An antibody Fv against a Veillonellaceae DUF951 protein

A loop cysteine, set between two glycines, is the landmark of this site on the DUF951 domain-containing protein from Veillonellaceae. The binder is an antibody Fv whose heavy chain meets that loop while its light chain lies against the neighboring strands. Every complex here is modeled, and every binding outcome is a prediction rather than a measurement.

Target sequence: MKFIQFRIGDIVQMKKKHPCGSQEWEVLQLGSDMRIKCRGCGHIVLIPRPKFLKGAKKVLNRDVTKDTPLAERSEESTEG

Starting design: VH: QVQLVQSGAEVKKPGSSVKVSCKASGYKLKKFPTHWVRQAPGQGLEWMGEILLGYGDVDYNQRFKGRVTITADESTSTAYMELSSLRSEDTAVYYCARTEGGKGSGFKIWGQGTLVTVSS VL: DIVMTQTPLSLSVTPGQPASISCRSSQSLQVSKRNTYLHWYLQKPGQSPQLLIYEASKRASGVPDRFSGSGSGTDFTLKISRVEAEDVGVYYCMQHLEIPPTFGQGTKLEIK

The predicted pose of the binder on its target:
Amino acid sequence: MKFIQFRIGDIVQMKKKHPCGSQEWEVLQLGSDMRIKCRGCGHIVLIPRPKFLKGAKKVLNRDVTKDTPLAERSEESTEG
Amino acid sequence: QVQLVQSGAEVKKPGSSVKVSCKASGYKLKKFPTHWVRQAPGQGLEWMGEILLGYGDVDYNQRFKGRVTITADESTSTAYMELSSLRSEDTAVYYCARTEGGKGSGFKIWGQGTLVTVSS
Amino acid sequence: DIVMTQTPLSLSVTPGQPASISCRSSQSLQVSKRNTYLHWYLQKPGQSPQLLIYEASKRASGVPDRFSGSGSGTDFTLKISRVEAEDVGVYYCMQHLEIPPTFGQGTKLEIK
């Protein structure tokens, strides 16, 4: 589980491919359940936050390392 | 060639049920949600629900929950929408629709529509 | 549910003149600066709806460049730079930010 603070509008690459062939999902709403939309076919899913976190690989459209408080960072950058 | 072909028009009595089919060709049904949208005569468009076979998910508009059942059969590449306890206000054209591949937005592909008339 | 409100509900246009249709949502449809889940359809007489504009401003394949979409947040506009006879029909906006997707009431475009 990563120290990523997801935001509405994040494009998240998921570990599993959707049947349409896409792994990319846009976060539409945050909360105990996440509303996400497949970028390949447009399917909207309401998914429990723990399941979303387990399945998420990385955020594609921003650098998430800049969201981490300085006290917690080791200055190791991931793709964003 | 991607297309959606629906079953023919139906005339039904109040209190009965109707089941509309939507046969998909040119793609595998499990790769895209199949959406159902209806339009009463002279009225606007109303989304009824969707099914995505690959994930076993069916979503309904709450206005129809309890009366609408959406299913699909991958072996025949056909999605179905069944509306029960029909009333005269259920007289409408019923469409199935799908998004465009790779773009993930908007309903690009539509069936031809199925007129369901509910009258005594 | 997100309520979609179109104005005007009816529009009569001289051929060759521009037309503009407004759509307002009860909630912001903006997910990011680039992604807005607002779509426009044209339903010609006796036909199924056809997608014109997706994500507020992107033309669907095969749609003439005289059609354009704009707007963000809660306010959106479809413009036809030069109306032609084939543009007659009912125009609908739709949001697909959440379930259920919802449509505006429609705007009937006629040639006068």
């Amino acid at each position: 589980m990563k120290f990523i603070q997801f935001r509405i509008g994040d494009i998240v690459q998921m570990k599993k491919k959707h049947p349409c062939g896409s792994q990319e999902w846009e976060v539409l709403q945050l909360g105990s359940d996440m509303r996400i939309k497949c970028r390949g076919c447009g399917h909207i899913v309401l998914i429990p936050r723990p399941k979303f976190l387990k399945g998420a690989k990385k955020v594609l459209n921003r650098d998430v390392t800049k969201d981490t408080p300085l006290a917690e960072r080791s200055e190791e950058s991931t793709e964003g | 060639q991607v297309q959606l072909v629906q079953s023919g028009a139906e005339v039904k009595k109040p209190g009965s049920s109707v089941k509309v089919s939507c046969k998909a060709s040119g793609y595998k049904l499990k790769k895209f949600p199949t959406h159902w949208v209806r339009q009463a005569p002279g009225q606007g468009l109303e989304w009824m629900g969707e099914i995505l076979l690959g994930y076993g998910d069916v979503d309904y508009n709450q206005r129809f929950k309890g009366r609408v059942t959406i299913t699909a059969d991958e072996s025949t590449s056909t999605a179905y929408m069944e509306l029960s306890s029909l009333r005269s206000e259920d007289t409408a054209v019923y469409y199935c629709a799908r998004t465009e591949g790779g773009k993930g937005s908007g309903f690009k592909i539509w069936g031809q529509g199925t007129l369901v008339t509910v009258s005594s | 549910d997100i309520v979609m409100t179109q104005t005007p509900l009816s529009l009569s246009v001289t051929p060759g003149q521009p037309a503009s249709i407004s759509c307002r949502s009860s909630q912001s449809l903006q997910v990011s600066k680039r992604n807005t889940y607002l779509h426009w359809y044209l339903q010609k007489p006796g036909q199924s709806p056809q997608l014109l504009i997706y994500e507020a401003s992107k033309r669907a394949s095969g749609v003439p460049d005289r059609f354009s979409g704009s707007g963000s947040g809660t306010d959106f506009t479809l413009k036809i730079s030069r109306v032609e006879a084939e543009d007659v029909g009912v125009y609908y906006c739709m949001q697909h930010l959440e379930i259920p997707p919802t449509f505006g009431q429609g705007t009937k475009l006629e040639i006068k």

Binder residues carry H: for heavy chain or L: for light chain, and target residues have no prefix. Numbering runs sequentially along each chain.

Carrying H:Lys31→Phe and H:Thr99→Leu, the first mutant forms a weaker predicted interaction than the starting design. Originally, H:Lys31 in CDR-H1 rests on Cys20, and H:Thr99 in CDR-H3 hydrogen-bonds to the backbone of the landmark Cys41. Leucine's side chain cannot make that bond, but the mutant has no reliable pose to show what goes amiss. The start remains the working design, the best so far and the base for each new mutant.

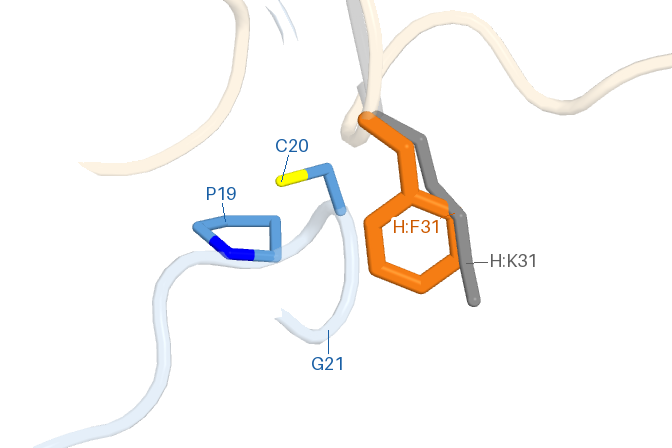
H:Lys31→Phe is overlaid on the earlier pose near Pro19 and Cys20, with the old side chain gray, the new one orange and target residues blue. These views use one predicted model apiece and draw its polar contacts as dashes; some don't hold up in repeat predictions, and the text doesn't count them.

Evaluated with H:Tyr55→Trp and H:Thr99→Val, the binder is predicted to bind far more strongly. In CDR-H2, tyrosine covers His18 and Pro19, whereas the larger indole also reaches Trp25, His43 and Val45. Valine keeps threonine's branched shape and trades its hydrogen bond for packing on Cys41. Elsewhere, H:Lys31 gains a backbone hydrogen bond to Cys20 and H:Ser105 bonds to Lys37, while H:Glu50 loses its bond to His43. Better nonpolar coverage plausibly explains the gain, and both substitutions enter the working design.

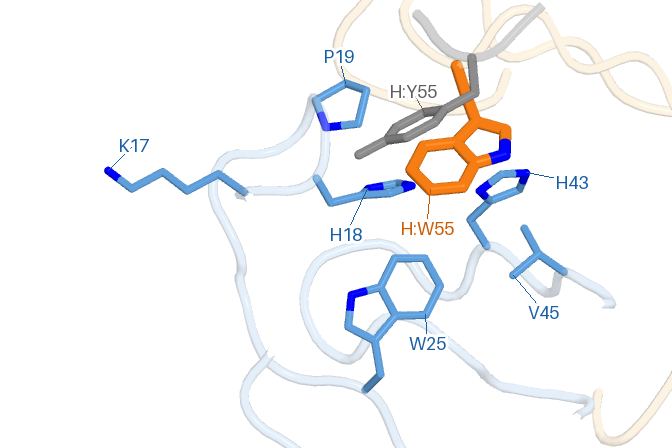
H:Tyr55→Trp is shown with His18, Pro19, Trp25, His43 and Val45.

When H:Phe32→Val and L:Leu97→Gly are tried, modeled binding drops sharply. H:Phe32 spans Cys20 and Cys41, while L:Leu97 in CDR-L3 touches Leu28 and hydrogen-bonds to Arg35 through its backbone. The mutant cannot be placed confidently, but losing the ring may uncover the cysteines, and glycine may loosen its loop.

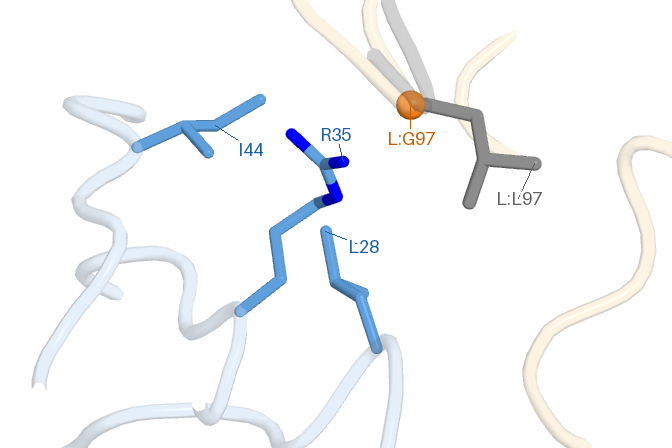
L:Leu97→Gly is shown with Leu28, Arg35 and Ile44.

With H:Lys30→Val, H:Ser105→Leu and L:Val31→Trp, the computed interaction is much weaker than the working design's. H:Lys30 only grazes Pro19, but H:Ser105 bonds to Lys37, and L:Val31 in CDR-L1 nestles against Ile8, Glu26 and Leu28. Leucine removes a hydroxyl and tryptophan may crowd the strand, though no dependable structure confirms either explanation.

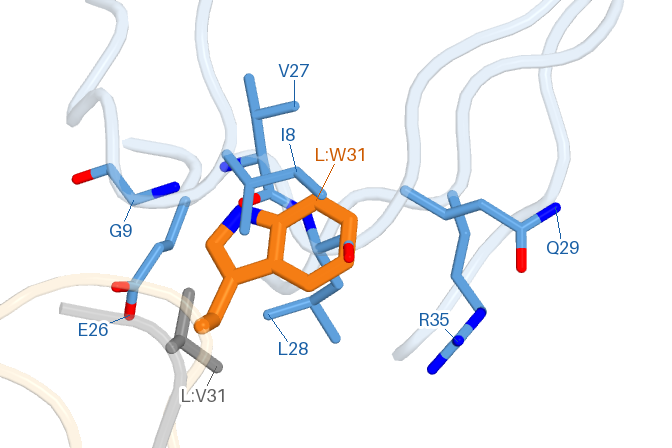
L:Val31→Trp is overlaid on the earlier pose near Ile8, Glu26 and Leu28.

The mutant with L:Leu97→Arg and L:Glu98→Phe is expected to bind far more weakly. The leucine contacts Leu28 and Arg35, and the glutamate lies at the fringe of Arg35 and Ile44. Adding a positive charge and removing a negative one beside Arg35 could cause repulsion, but the new pose is uncertain.

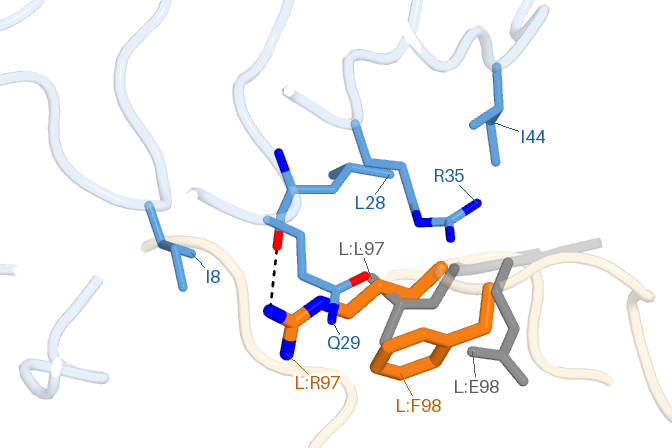
L:Leu97→Arg and L:Glu98→Phe are shown with Leu28, Arg35 and Ile44.

Trying H:Lys30→Leu, H:Lys31→Leu and L:Ser32→Asn sends predicted binding steeply down. H:Lys30 skims Pro19, and L:Ser32 skims Gly9 and Glu26. H:Lys31 is more engaged, lying on Pro19 and pairing backbones with Cys20. Leucine could in principle keep that pairing, so without a trustworthy pose the contacts leave the loss unexplained.

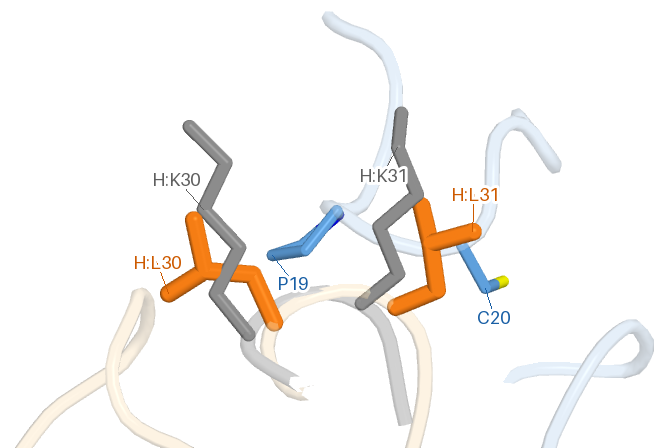
H:Lys30→Leu and H:Lys31→Leu are overlaid on the earlier pose near Pro19 and Cys20.

Carrying H:Trp55→Asn and L:Glu98→Tyr, the binder makes a far weaker modeled interaction. Its placement is unresolved, but a small amide seems unlikely to cover the indole's patch around Pro19, Trp25 and Val45. Replacing the acid near Arg35 with a ring may also contribute.

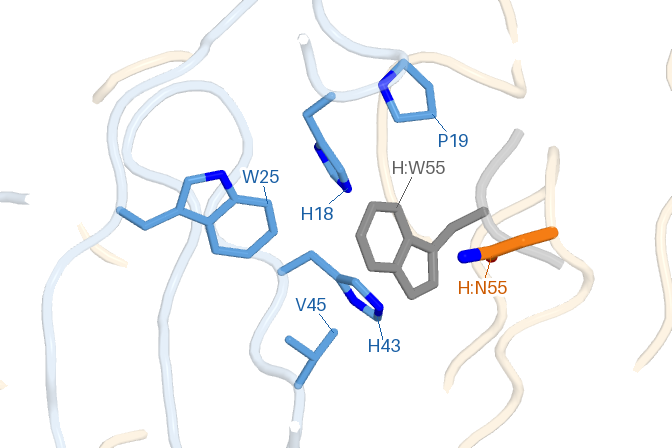
H:Trp55→Asn is shown with His18, Pro19, Trp25, His43 and Val45.

Evaluated with H:Glu50→Leu and H:Gly104→Thr, the binder is predicted to bind much more weakly. The glutamate only brushes His43, as the glycine does Cys41 and Gly42, and no convincing pose emerges for their replacements. Such faint contacts do not explain the drop; either residue might instead support the shape of the binder's loops.

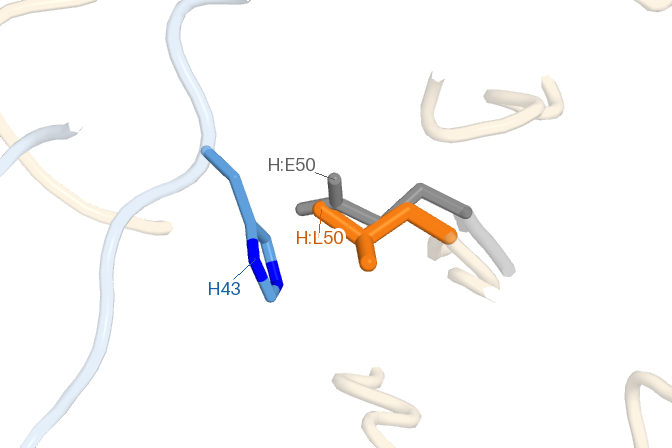
H:Glu50→Leu is shown with His43.

With H:Gly104→Leu and L:His96→Phe, binding falls a long way, according to the model. The leucine reaches Arg39, and the phenylalanine keeps the backbone bond to Lys37 while adding contact with Ile44. Although L:Asn35 gains a hydrogen bond to Arg39, those from H:Ser105 to Lys37 and L:Leu97 to Arg35 disappear. The added bulk may disturb more than its packing repays, and the working design stands.

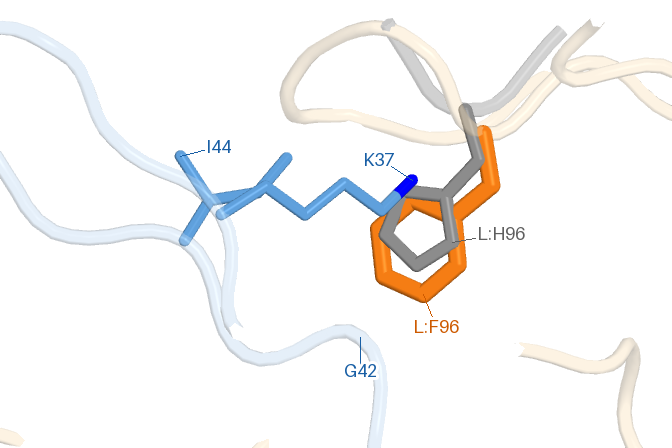
L:His96→Phe is shown with Lys37, Gly42 and Ile44.

Bearing H:Asp57→Thr, L:Asn35→Thr and L:Leu97→Val, the binder forms a stronger predicted interaction. Locally, each gives something up: H:Thr57 loses aspartate's hydrogen bond to His43, L:Thr35 keeps only packing on Glu26, and L:Val97 leaves Leu28 while retaining the backbone bond to Arg35. However, L:His96 gains a further hydrogen bond to Lys37 and contact with Ile44, suggesting that CDR-L3 seats better. All three substitutions are carried forward, with their separate effects unknown.

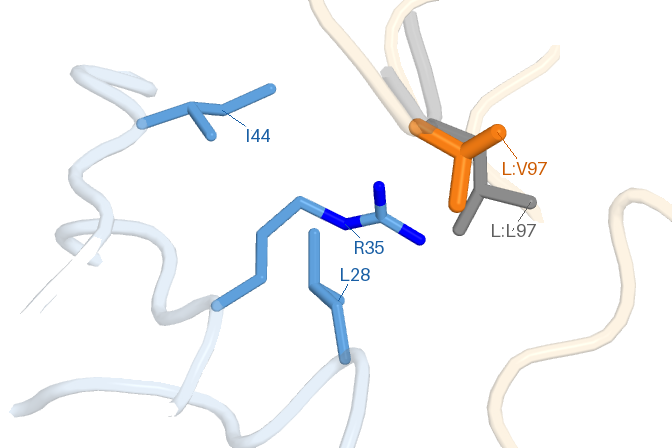
L:Leu97→Val is shown with Leu28, Arg35 and Ile44.

The mutant with L:Leu29→Val and L:Arg34→Tyr is computed to bind more strongly than this new working design. Neither CDR-L1 position holds a steady target contact before or after, so the effect is probably indirect. H:Gly104 gains a backbone hydrogen bond with Gly40 and L:Tyr37 bonds to Arg39, while H:Ser105 releases Lys37. Both substitutions are kept.

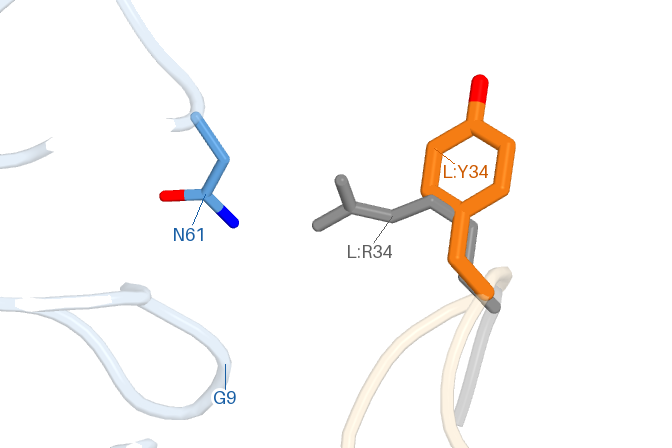
L:Arg34→Tyr is shown with Gly9 and Asn61.

When H:Trp55→Val and L:Glu98→Val are tried, modeled binding drops. H:Val55 retains only Pro19 from the indole's broad patch, while L:Val98 stays as marginal to Arg35 and Ile44 as the glutamate. This suggests that H:55 needs reach as well as nonpolar character.

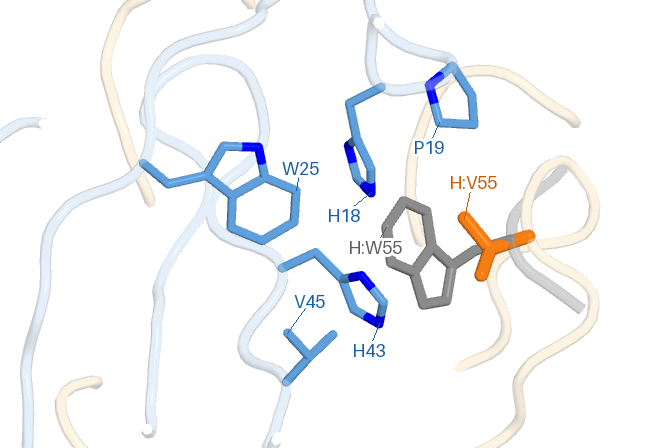
H:Trp55→Val is shown with His18, Pro19, Trp25, His43 and Val45.

Carrying L:Thr35→Asn and L:Tyr37→Phe, the binder has a far weaker predicted interaction. By now L:Thr35 hydrogen-bonds to Glu26, and asparagine does likewise. Phenylalanine preserves the ring's packing on Glu26, Leu28 and Lys37 but loses the bonds to Glu26 and Arg39, and L:His96 loosens its hold on Lys37 and Ile44. The missing hydroxyl is a likely cause, although it is not tested alone.

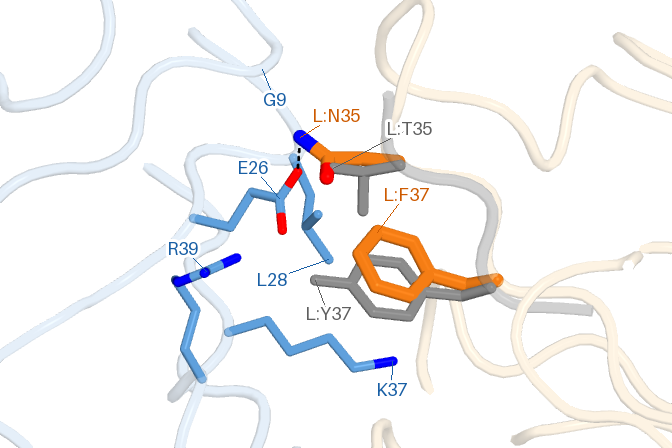
L:Tyr37→Phe and L:Thr35→Asn are shown with Glu26, Leu28, Lys37 and Arg39.

Evaluated with H:Gly102→Tyr and L:Val29→Leu, the binder is expected to bind more weakly. Glycine pairs backbones with Gly40, whereas tyrosine merely grazes it, perhaps because a side chain hinders close approach. The restored L:Leu29 still has no stable target contact, yet may share responsibility, as nearby L:Thr35 loses its bond to Glu26.

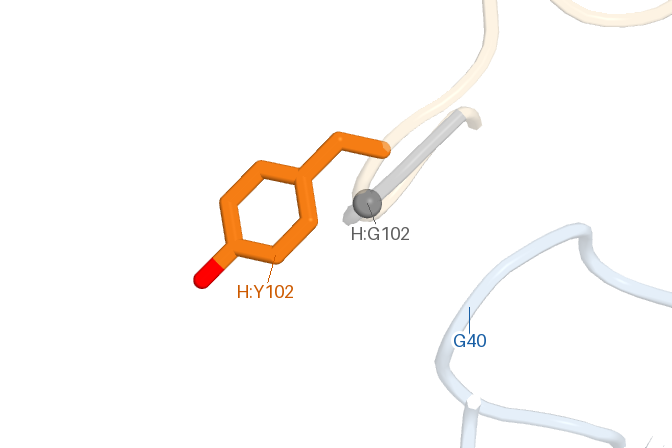
H:Gly102→Tyr is shown with Gly40.

With H:Gly101→Lys and H:Lys103→Leu, predicted binding holds about steady. H:Lys101 hydrogen-bonds to the Cys20 backbone where glycine only skirts Gly40, and H:Leu103 gives up faint contact with Arg39 and Gly40. H:Ser105 regains Lys37 as H:Gly104 loses its bond to Gly40. These exchanges may cancel out, and the working design is unchanged.

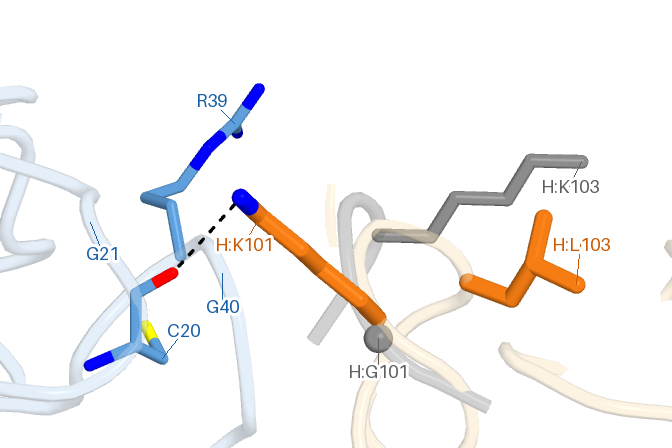
H:Gly101→Lys and H:Lys103→Leu are shown with Cys20, Gly21, Arg39 and Gly40.

Bearing H:Lys31→Met, H:Trp55→Asp and L:Glu98→Gln, the binder forms a much weaker computed interaction. Methionine lies on Pro19 and Cys20 without the backbone bond, and glutamine settles against Arg35. Aspartate hydrogen-bonds to His18 but forfeits all the indole's packing, probably a poor trade on a largely nonpolar patch.

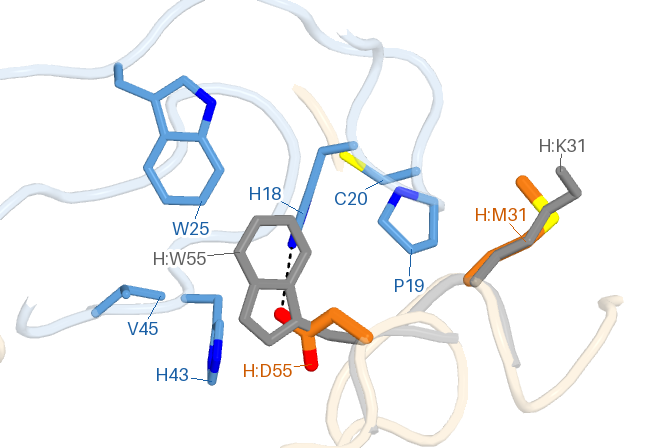
H:Trp55→Asp and H:Lys31→Met are shown with His18, Pro19, Cys20, Trp25, His43 and Val45.

The best design overall, predicted to bind far more strongly than the start, combines H:Tyr55→Trp, H:Asp57→Thr, H:Thr99→Val, L:Leu29→Val, L:Arg34→Tyr, L:Asn35→Thr and L:Leu97→Val.

Final design: VH: QVQLVQSGAEVKKPGSSVKVSCKASGYKLKKFPTHWVRQAPGQGLEWMGEILLGWGTVDYNQRFKGRVTITADESTSTAYMELSSLRSEDTAVYYCARVEGGKGSGFKIWGQGTLVTVSS VL: DIVMTQTPLSLSVTPGQPASISCRSSQSVQVSKYTTYLHWYLQKPGQSPQLLIYEASKRASGVPDRFSGSGSGTDFTLKISRVEAEDVGVYYCMQHVEIPPTFGQGTKLEIK

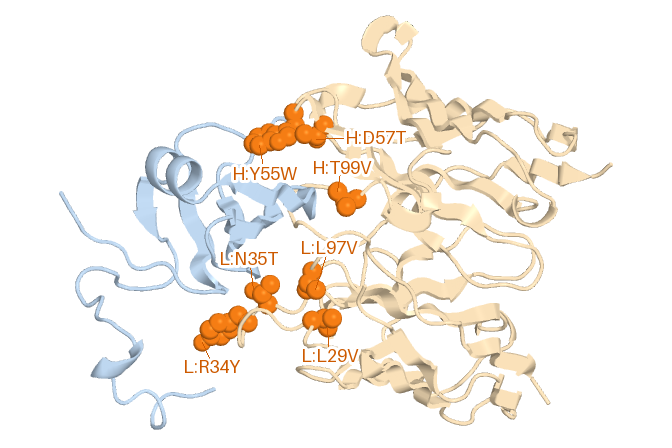
The final complex is shown with the target pale blue, the binder pale orange and side chains that differ from the start as orange spheres.

Because substitutions always come in groups here, the preference at any one position is an inference. In the heavy chain, the predictions favor tryptophan at H:55 across His18, Pro19, Trp25, His43 and Val45. They favor nonpolar cover for Cys41 from H:Phe32, H:Pro33 and a compact H:Val99, backbone pairing between H:Lys31 and Cys20, and glycines at H:102 and H:104 against Gly40.

In the light chain, they favor tyrosine at L:37 to bridge Glu26 and Arg39, histidine at L:96 for Lys37, and small branched residues at L:31, L:35 and L:97. They disfavor shrinking the aromatics at H:32 and H:55, adding bulk at L:31 or the backbone-pairing glycines, and placing positive charge beside Arg35.